# Designing a nanobody against a RelE/ParE family toxin

The target, a type II toxin-antitoxin system RelE/ParE family toxin from Xanthomonadaceae, poses a problem of mixed chemistry. Its strands and loops set hydrophobic side chains beside aspartates, so a binder must cover nonpolar surface without stranding charged groups. Every structure and binding effect described here is computed, and nothing has been measured.

Target sequence: MAVEWSKQAADERERLFRELDAKNPQAADRQDDAIGTLAGSLDGVASYQRLPDGTHFVPVKGYPVVLLYDRDPATGNATVLDLAPTRSDWKSTA

Starting nanobody: QVQLQESGGGLVQAGGSLRLSCAASGTFGNVIYPGWYRQAPGKERELVASILVSGGKRYADSVKGRFTISRDNAKNTVYLQMNSLKPEDTAVYYCAVTVVIENPEGKPYTYWGQGTQVTVSS

Predicted starting complex, target first:
Amino acid sequence: MAVEWSKQAADERERLFRELDAKNPQAADRQDDAIGTLAGSLDGVASYQRLPDGTHFVPVKGYPVVLLYDRDPATGNATVLDLAPTRSDWKSTA
Amino acid sequence: QVQLQESGGGLVQAGGSLRLSCAASGTFGNVIYPGWYRQAPGKERELVASILVSGGKRYADSVKGRFTISRDNAKNTVYLQMNSLKPEDTAVYYCAVTVVIENPEGKPYTYWGQGTQVTVSS
Repeated sequence: MAVEWSKQAADERERLFRELDAKNPQAADRQDDAIGTLAGSLDGVASYQRLPDGTHFVPVKGYPVVLLYDRDPATGNATVLDLAPTRSDWKSTA
Repeated sequence: QVQLQESGGGLVQAGGSLRLSCAASGTFGNVIYPGWYRQAPGKERELVASILVSGGKRYADSVKGRFTISRDNAKNTVYLQMNSLKPEDTAVYYCAVTVVIENPEGKPYTYWGQGTQVTVSS
């Protein structure tokens, strides 16, 4: 089983790193290390929560980032599709 | 809790267009993943389109090239532009929004709208 990164996910990983690095380089390093460690763990048979559209959802424990991936059932290969901050872009209204 | 209000459904002739809207309100969790789903009579609910937080989009094969999902984060709203409509697009369309409930495990929770009917006549 292999773990691949889509271009969009790789680009988002770099963007998250640069954004945090400008504010706190040590925090940026720790977050990126955690992201890489979580992604590397996907080379196993572990299965995470699924969203209604079928993608898998994995929080990066201890950091405000989630990792989204697909797994090819024929090969067992995982593809990281996206990294997203856990904060909502939508504002609470009431 | 998140409340979803769908609008824009109705009756339209084949070849026509509709734009569905789903406005979200309430107290949001950490992450919001909106999508549109549909269910025709006698069939299971199916994904129509979803949009990742980074902006990546997924579409059902049957609607690619005809439907476009988009979101307006300032208005807490997700849209589905439906062009070149066919009678087989007739269904109840549901908005769904997935949030991460604040807890140590960060489990996702999905809120569903009540649905809006889209009917495409020949």

Numbering runs sequentially along each chain and follows no antibody scheme. Substitutions are always in the binder, and each variant is built on the running best and compared with it.

## Around the target's Asp53

The first variant is Ser50His in CDR2, where the serine packs against and hydrogen-bonds to target Asp53. It is a poorer predicted binder. Histidine keeps the hydrogen bond but loses the packing, suggesting that its ring fits less comfortably here.

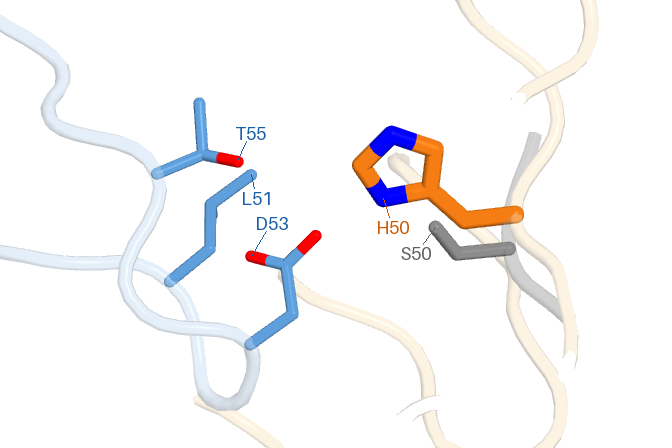
Ser50His near target Leu51, Asp53 and Thr55, with the old side chain gray, the new one orange and target residues blue. Here and below, any dashes link polar atoms that lie close in one sampled model; the description keeps to bonds found in a majority of the models.

Gly56Leu and Arg58Lys come together in CDR2. The glycine only grazes target Gln8, while the arginine forms salt bridges with Asp53 and Asp70 and bonds to the Asp53 backbone. The pair comes out ahead in the prediction and is kept. Leucine reaches target Leu81, and lysine trades the Asp53 salt bridge for a hydrogen bond to Thr55. Added hydrophobic contact may help, though neither substitution is isolated.

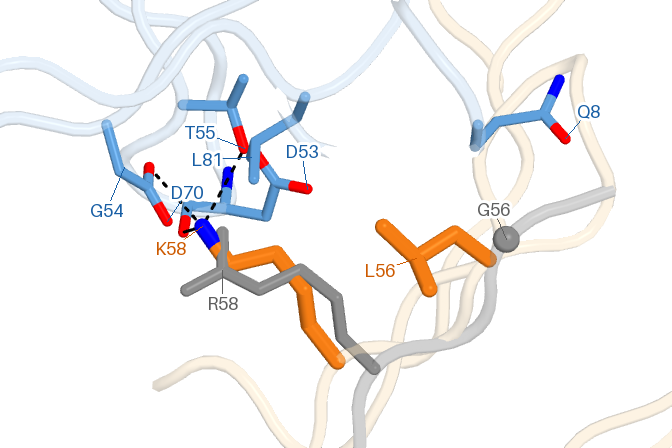
Arg58Lys and Gly56Leu with target Gln8, Asp53, Thr55, Asp70 and Leu81.

Tyr33Leu replaces a CDR1 ring lying on target Leu51 and Leu68, and Leu56Ile alters the side chain on Leu81. This variant is expected to be a stronger binder and becomes the running best. Leu33 packs on target Leu51 and Asp53, while Ile56 spans Gln8 and Leu81. Binder Asn30 also rearranges along the target's 85–88 segment, so the gain may reflect better overall seating.

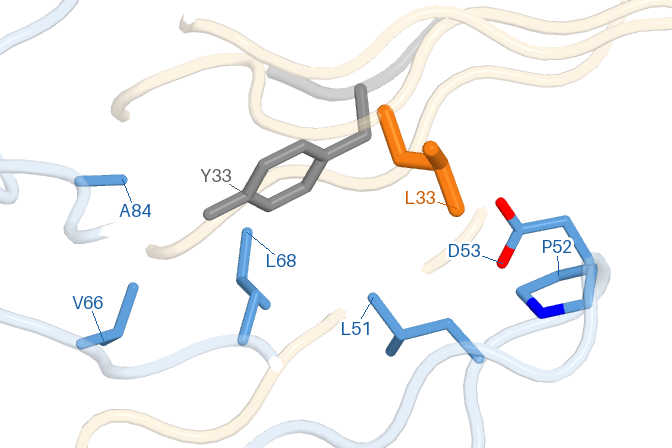
Tyr33Leu with target Leu51, Asp53 and Leu68.

## The target's C-terminal stretch and Asp82

Phe28Tyr, Val31Trp, Glu102Asp and Pro108Leu span CDR1 and CDR3. Phe28 lies along target Trp90 to Ser92, Val31 touches Trp90, Glu102 brushes Arg87, and Pro108 covers Gln49, Leu51 and Phe57. The combination is inferior by the score. Asp102 packs on target Arg87, but neither new aromatic finds a steady partner and Leu108 misses Gln49. The extra bulk apparently buys little.

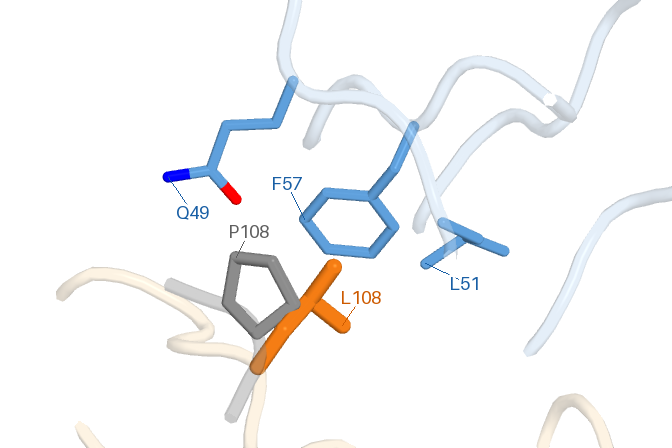
Pro108Leu with target Gln49, Leu51 and Phe57.

The next variant combines Ser54Ile, Ile56Leu, Lys58Arg and Glu102Ile. Ser54 hydrogen-bonds to target Asp82, Ile56 covers Gln8 and Leu81, Lys58 engages Thr55 and Asp70, and Glu102 skims Arg87. The result is a far poorer predicted binder. Arg58 regains the Asp53 salt bridge and Ile102 reaches target Thr86, but Leu56 loses Gln8 and Ile54 sits against Asp82 without hydrogen bonds. Covering that carboxylate with hydrocarbon is a plausible cost.

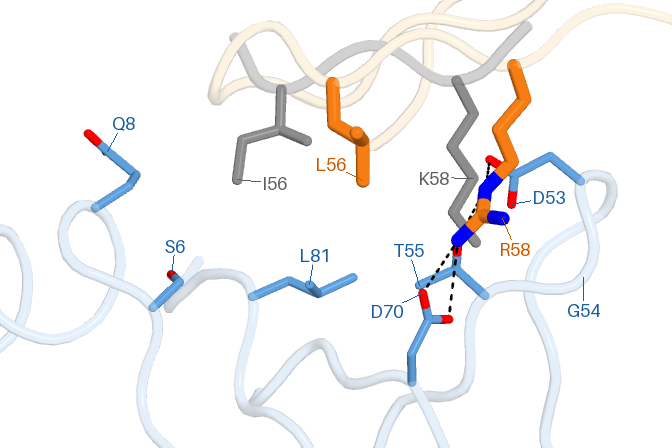
Lys58Arg and Ile56Leu with target Gln8, Asp53, Asp70 and Leu81.

Asn30Thr, Val31Asn, Leu52Asn and Glu102Thr follow. Asn30 runs along target Pro85 to Ser88, Val31 rests on Trp90, Leu52 rests on Leu81, and Glu102 barely reaches Arg87. The set is predicted to be harmful. Thr30 retains only its bond to the Pro85 backbone, and Thr102 hardly touches the target. Both new asparagines give up hydrophobic packing, which may account for part of the decline.

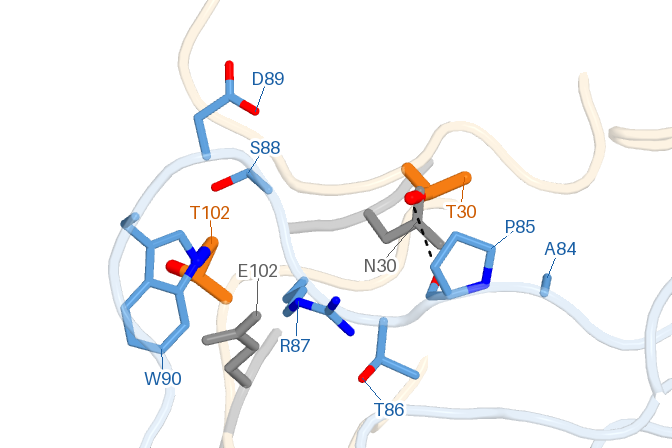
Asn30Thr and Glu102Thr beside the target segment from Ala84 to Trp90.

Ser54Asn is tested alone, at a serine that packs on target Gln8 and hydrogen-bonds to Asp82. It is a better predicted binder and is carried forward. Asparagine keeps Gln8 and a bond to Asp82 while adding one to the backbone of target Leu81. Its longer amide probably bridges polar groups that serine cannot reach together.

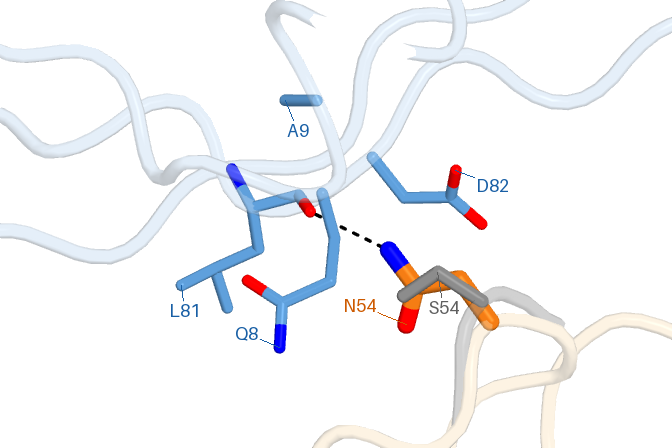
Ser54Asn with target Gln8, Leu81 and Asp82.

Ile32Leu changes a CDR1 residue on target Phe57 and Leu68, and Val53Tyr enlarges a CDR2 residue that grazes Asp82 and Asp89. Together they come out behind in the prediction. Tyrosine packs on target Ala84 and Pro85 and bonds to Asp89, but Leu32 swaps Leu68 for Val66, which binder Val100 no longer touches. Disturbed hydrophobic packing may outweigh the tyrosine's new contacts.

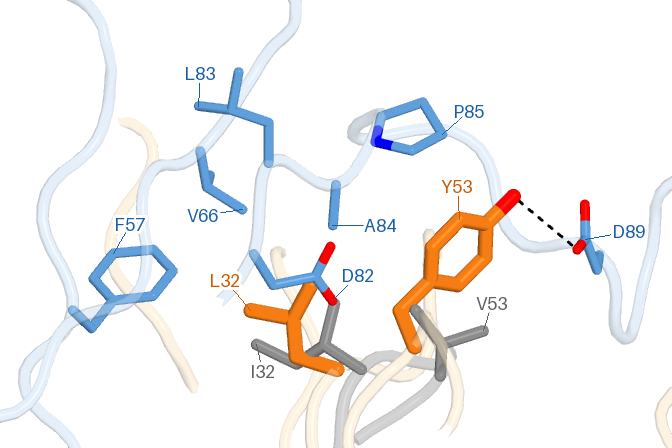
Val53Tyr and Ile32Leu with target Phe57, Val66, Ala84, Pro85 and Asp89.

## The Leu51 patch and nearby loops

Thr27Ile, Phe28His, Leu33Trp and Ser50Asn are combined. Thr27 brushes target Ser92, Phe28 lies along Trp90 to Ser92, Leu33 touches Leu51 and Asp53, and Ser50 bonds to Asp53. This variant is expected to be a much weaker binder. Asn50 preserves the serine's contacts and Ile27 stays marginal, while His28 disengages and Trp33 keeps only Leu51. Crowding by tryptophan is one possible cause.

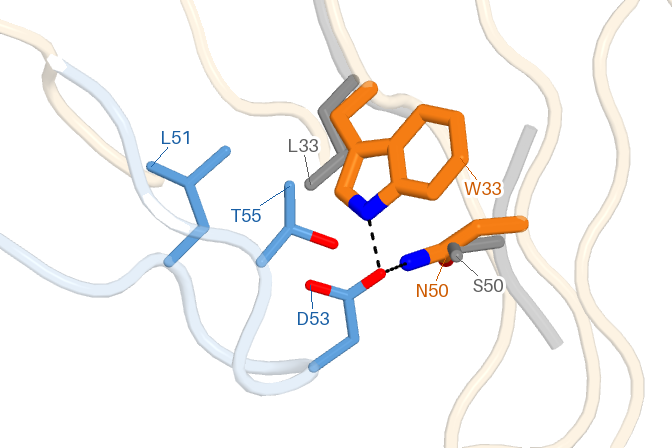
Leu33Trp and Ser50Asn with target Leu51, Asp53 and Thr55.

Val53Asn alters the valine that skims target Asp82 and Asp89. It is predicted to be harmless but brings no clear gain, so the running best stands. Asparagine also makes only glancing contact, which suggests that little depends on this side chain.

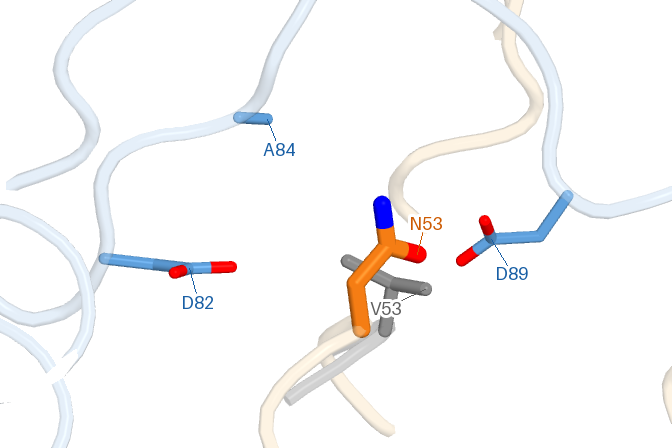
Val53Asn with target Asp82, Ala84 and Asp89.

Thr98Trp enlarges a CDR3 residue that packs on target Leu51. The variant is inferior by the score. Tryptophan reaches target Pro52, and binder Glu102 gains a salt bridge with Arg87, but binder Thr110 and Trp112 both lose Pro52. The new ring seems to displace packing that was already useful.

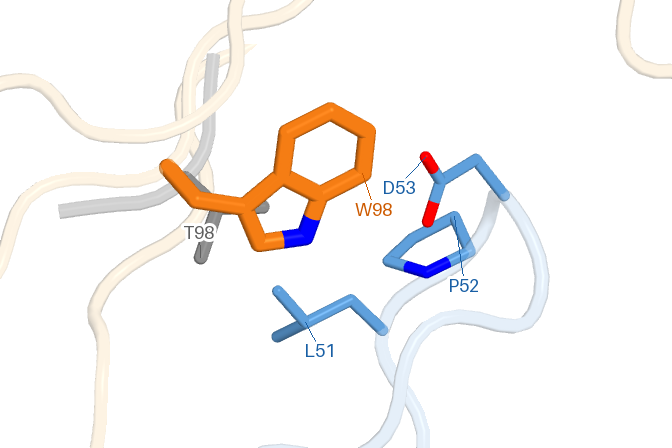
Thr98Trp with target Leu51, Pro52 and Asp53.

Leu33Phe, at the contact with target Leu51 and Asp53, is paired with Pro104Lys, where CDR3 brushes Tyr63. The pair is a poorer predicted binder. Lysine finds no steady partner. Phenylalanine reaches target Phe57 and Leu68 while binder Ile32 loses both, so this ring too may compete with a neighbor.

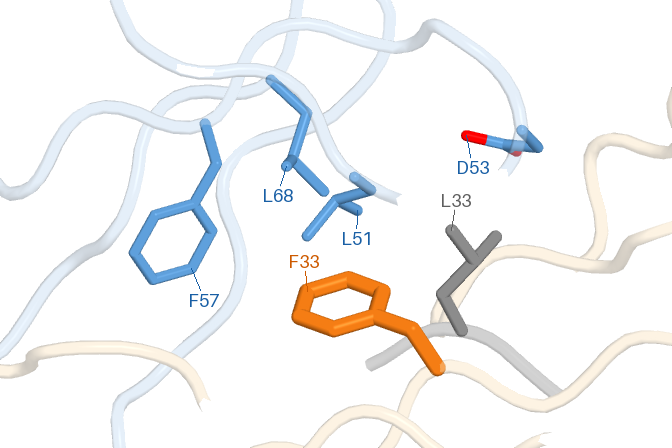
Leu33Phe with target Leu51, Asp53, Phe57 and Leu68.

## The target's Phe57, Thr86 and tail

Gly26Asn, Phe28Gln, Asn30Leu and Lys58Tyr touch separate areas. Gly26 bonds to target Thr93, Phe28 and Asn30 line the stretch from Thr86 to Ser92, and Lys58 engages Asp53, Thr55 and Asp70. The variant falls far behind in the prediction. No reliable bound arrangement emerges, so contacts cannot explain the result, although losing the charge opposite Asp70 is a reasonable suspect.

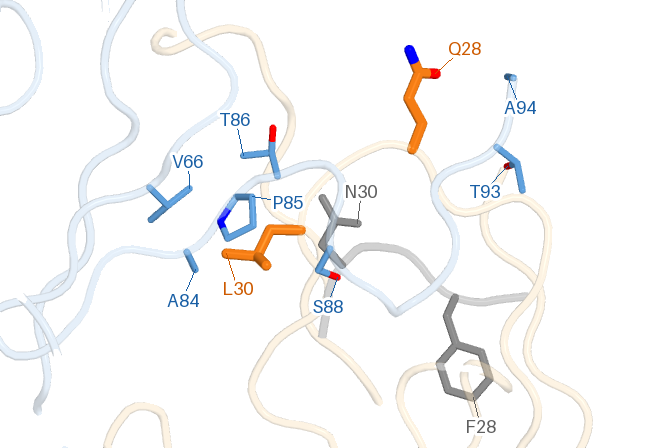
Asn30Leu and Phe28Gln with target Pro85, Thr86, Ser88 and Thr93.

Phe28Thr accompanies Val100Ile, Glu102Val and Gly106Ile in CDR3. Phe28 lies along target Trp90 to Ser92, Val100 covers Phe57 and Val66, Glu102 has no steady partner, and Gly106 grazes Phe57 and Pro59. The group is predicted to be helpful and is adopted. All the new CDR3 side chains reach target Thr86, with Ile100 retaining the valine's contacts and Ile106 packing on Phe57 and Pro59. This broader hydrophobic cover probably outweighs Thr28 letting go of the tail.

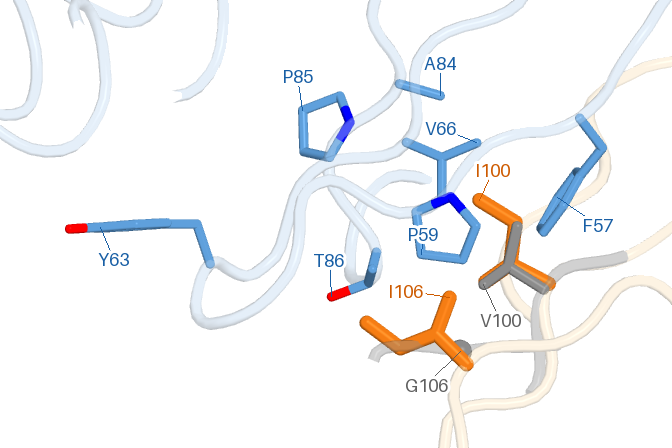
Val100Ile and Gly106Ile with target Phe57, Pro59, Val66 and Thr86.

Gly29Phe, Pro34Ser, Val53Ser and Lys107Thr come next. Pro34 packs on target Trp90, while Gly29 only skims Ser88 and Asp89, Val53 skims Asp82 and Trp90, and Lys107 skims Phe57. The variant is superior by the score and becomes the running best. None of the new residues makes firm contact, and packing on Trp90 recedes, so the contacts leave this gain unexplained.

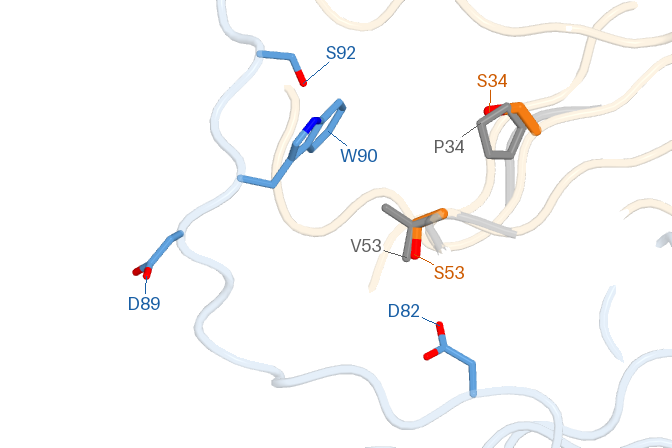
Val53Ser and Pro34Ser with target Asp82, Asp89, Trp90 and Ser92.

## The face from Leu51 to Leu81

Thr28Leu changes a residue with no steady partner, and Leu33Ala trims the side chain on target Leu51 and Asp53. The pair comes out level in the prediction and is not retained. Leu28 stays unengaged and alanine barely reaches Leu51, but binder Thr98 regains that residue, perhaps compensating.

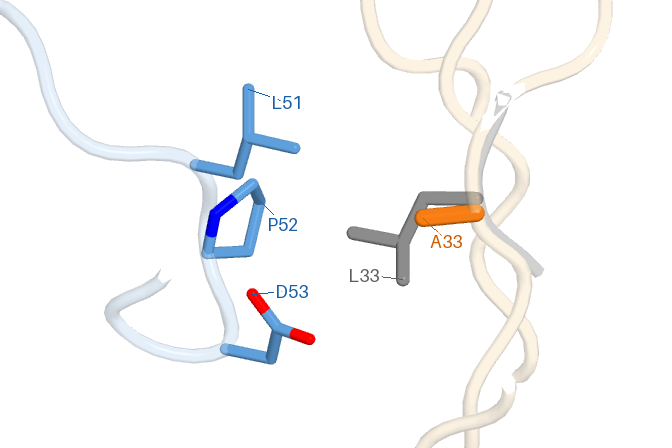
Leu33Ala with target Leu51, Pro52 and Asp53.

Thr28Ile, Leu33Asn, Leu52Tyr and Pro108Asn are made together. Thr28 is unengaged, Leu33 touches target Leu51 and Asp53, Leu52 touches Leu81, and Pro108 covers Gln49, Leu51 and Phe57. The variant is expected to be a weaker binder. Ile28 reaches target Trp90, and new hydrogen bonds join Asn33 to Asp53, Tyr52 to Asp53 and Thr55, and Asn108 to Gln49. These bonds may not repay the cost of stripping water from polar groups beside hydrophobic surface.

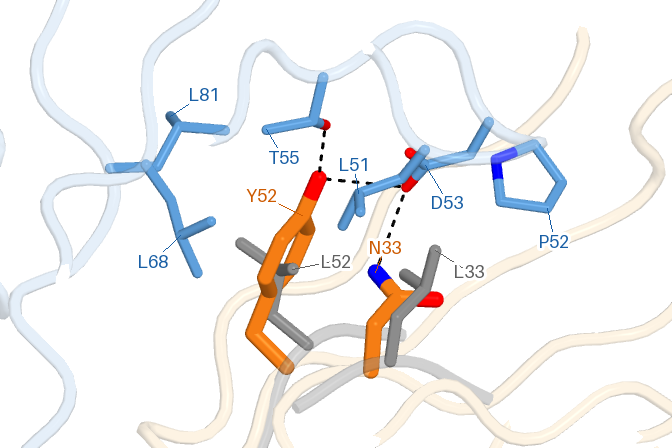
Leu52Tyr and Leu33Asn with target Leu51, Asp53, Thr55, Leu68 and Leu81.

## What this target wants

The best design overall is a far better predicted binder than the start, with a confidently modelled interface. It carries Phe28Thr, Gly29Phe, Tyr33Leu, Pro34Ser, Val53Ser, Ser54Asn, Gly56Ile, Arg58Lys, Val100Ile, Glu102Val, Gly106Ile and Lys107Thr.

Its sequence: QVQLQESGGGLVQAGGSLRLSCAASGTTFNVILSGWYRQAPGKERELVASILSNGIKKYADSVKGRFTISRDNAKNTVYLQMNSLKPEDTAVYYCAVTVIIVNPEITPYTYWGQGTQVTVSS

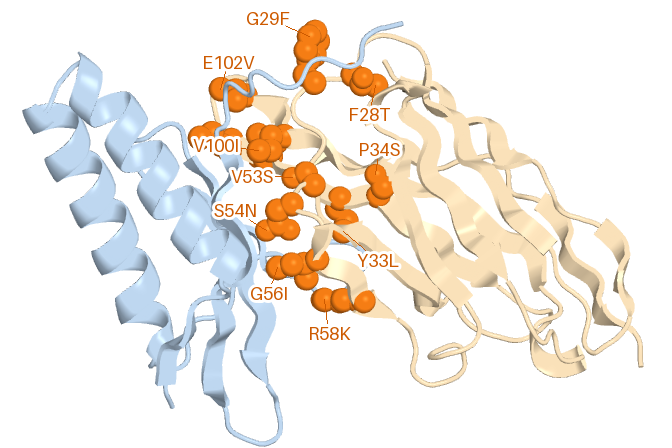
The final complex, with the target pale blue, the binder pale orange and side chains that differ from the start as orange spheres.

The predictions favor aliphatic side chains on the target's hydrophobic surface. Binder Ile32, Ile100, Ile106 and Pro108 surround target Phe57 and extend to Leu51, Pro59, Val66, Leu68 and Thr86. Binder Leu52 and Ile56 cover Leu81, while Tyr37, Thr110 and Trp112 hold Pro52. Position 33 does well with leucine and appears to tolerate alanine.

For polar groups, the predictions favor a small hydrogen-bonding residue such as Ser50 at target Asp53, Asn54 at Asp82 and the Leu81 backbone, and Lys58 at Asp53, Thr55 and Asp70. Binder Asn30 bonds to the Thr86 backbone, while a grip on the tail from Trp90 onward appears dispensable.

The predictions disfavor histidine at binder position 50 and tryptophan at 98. Less certainly, because these came in combinations, they also argue against large rings at 33, a hydrophobic residue at 54, loss of the charge at 58, and polar replacements at 52 or 108. New contacts are best avoided when they displace a neighbor's packing.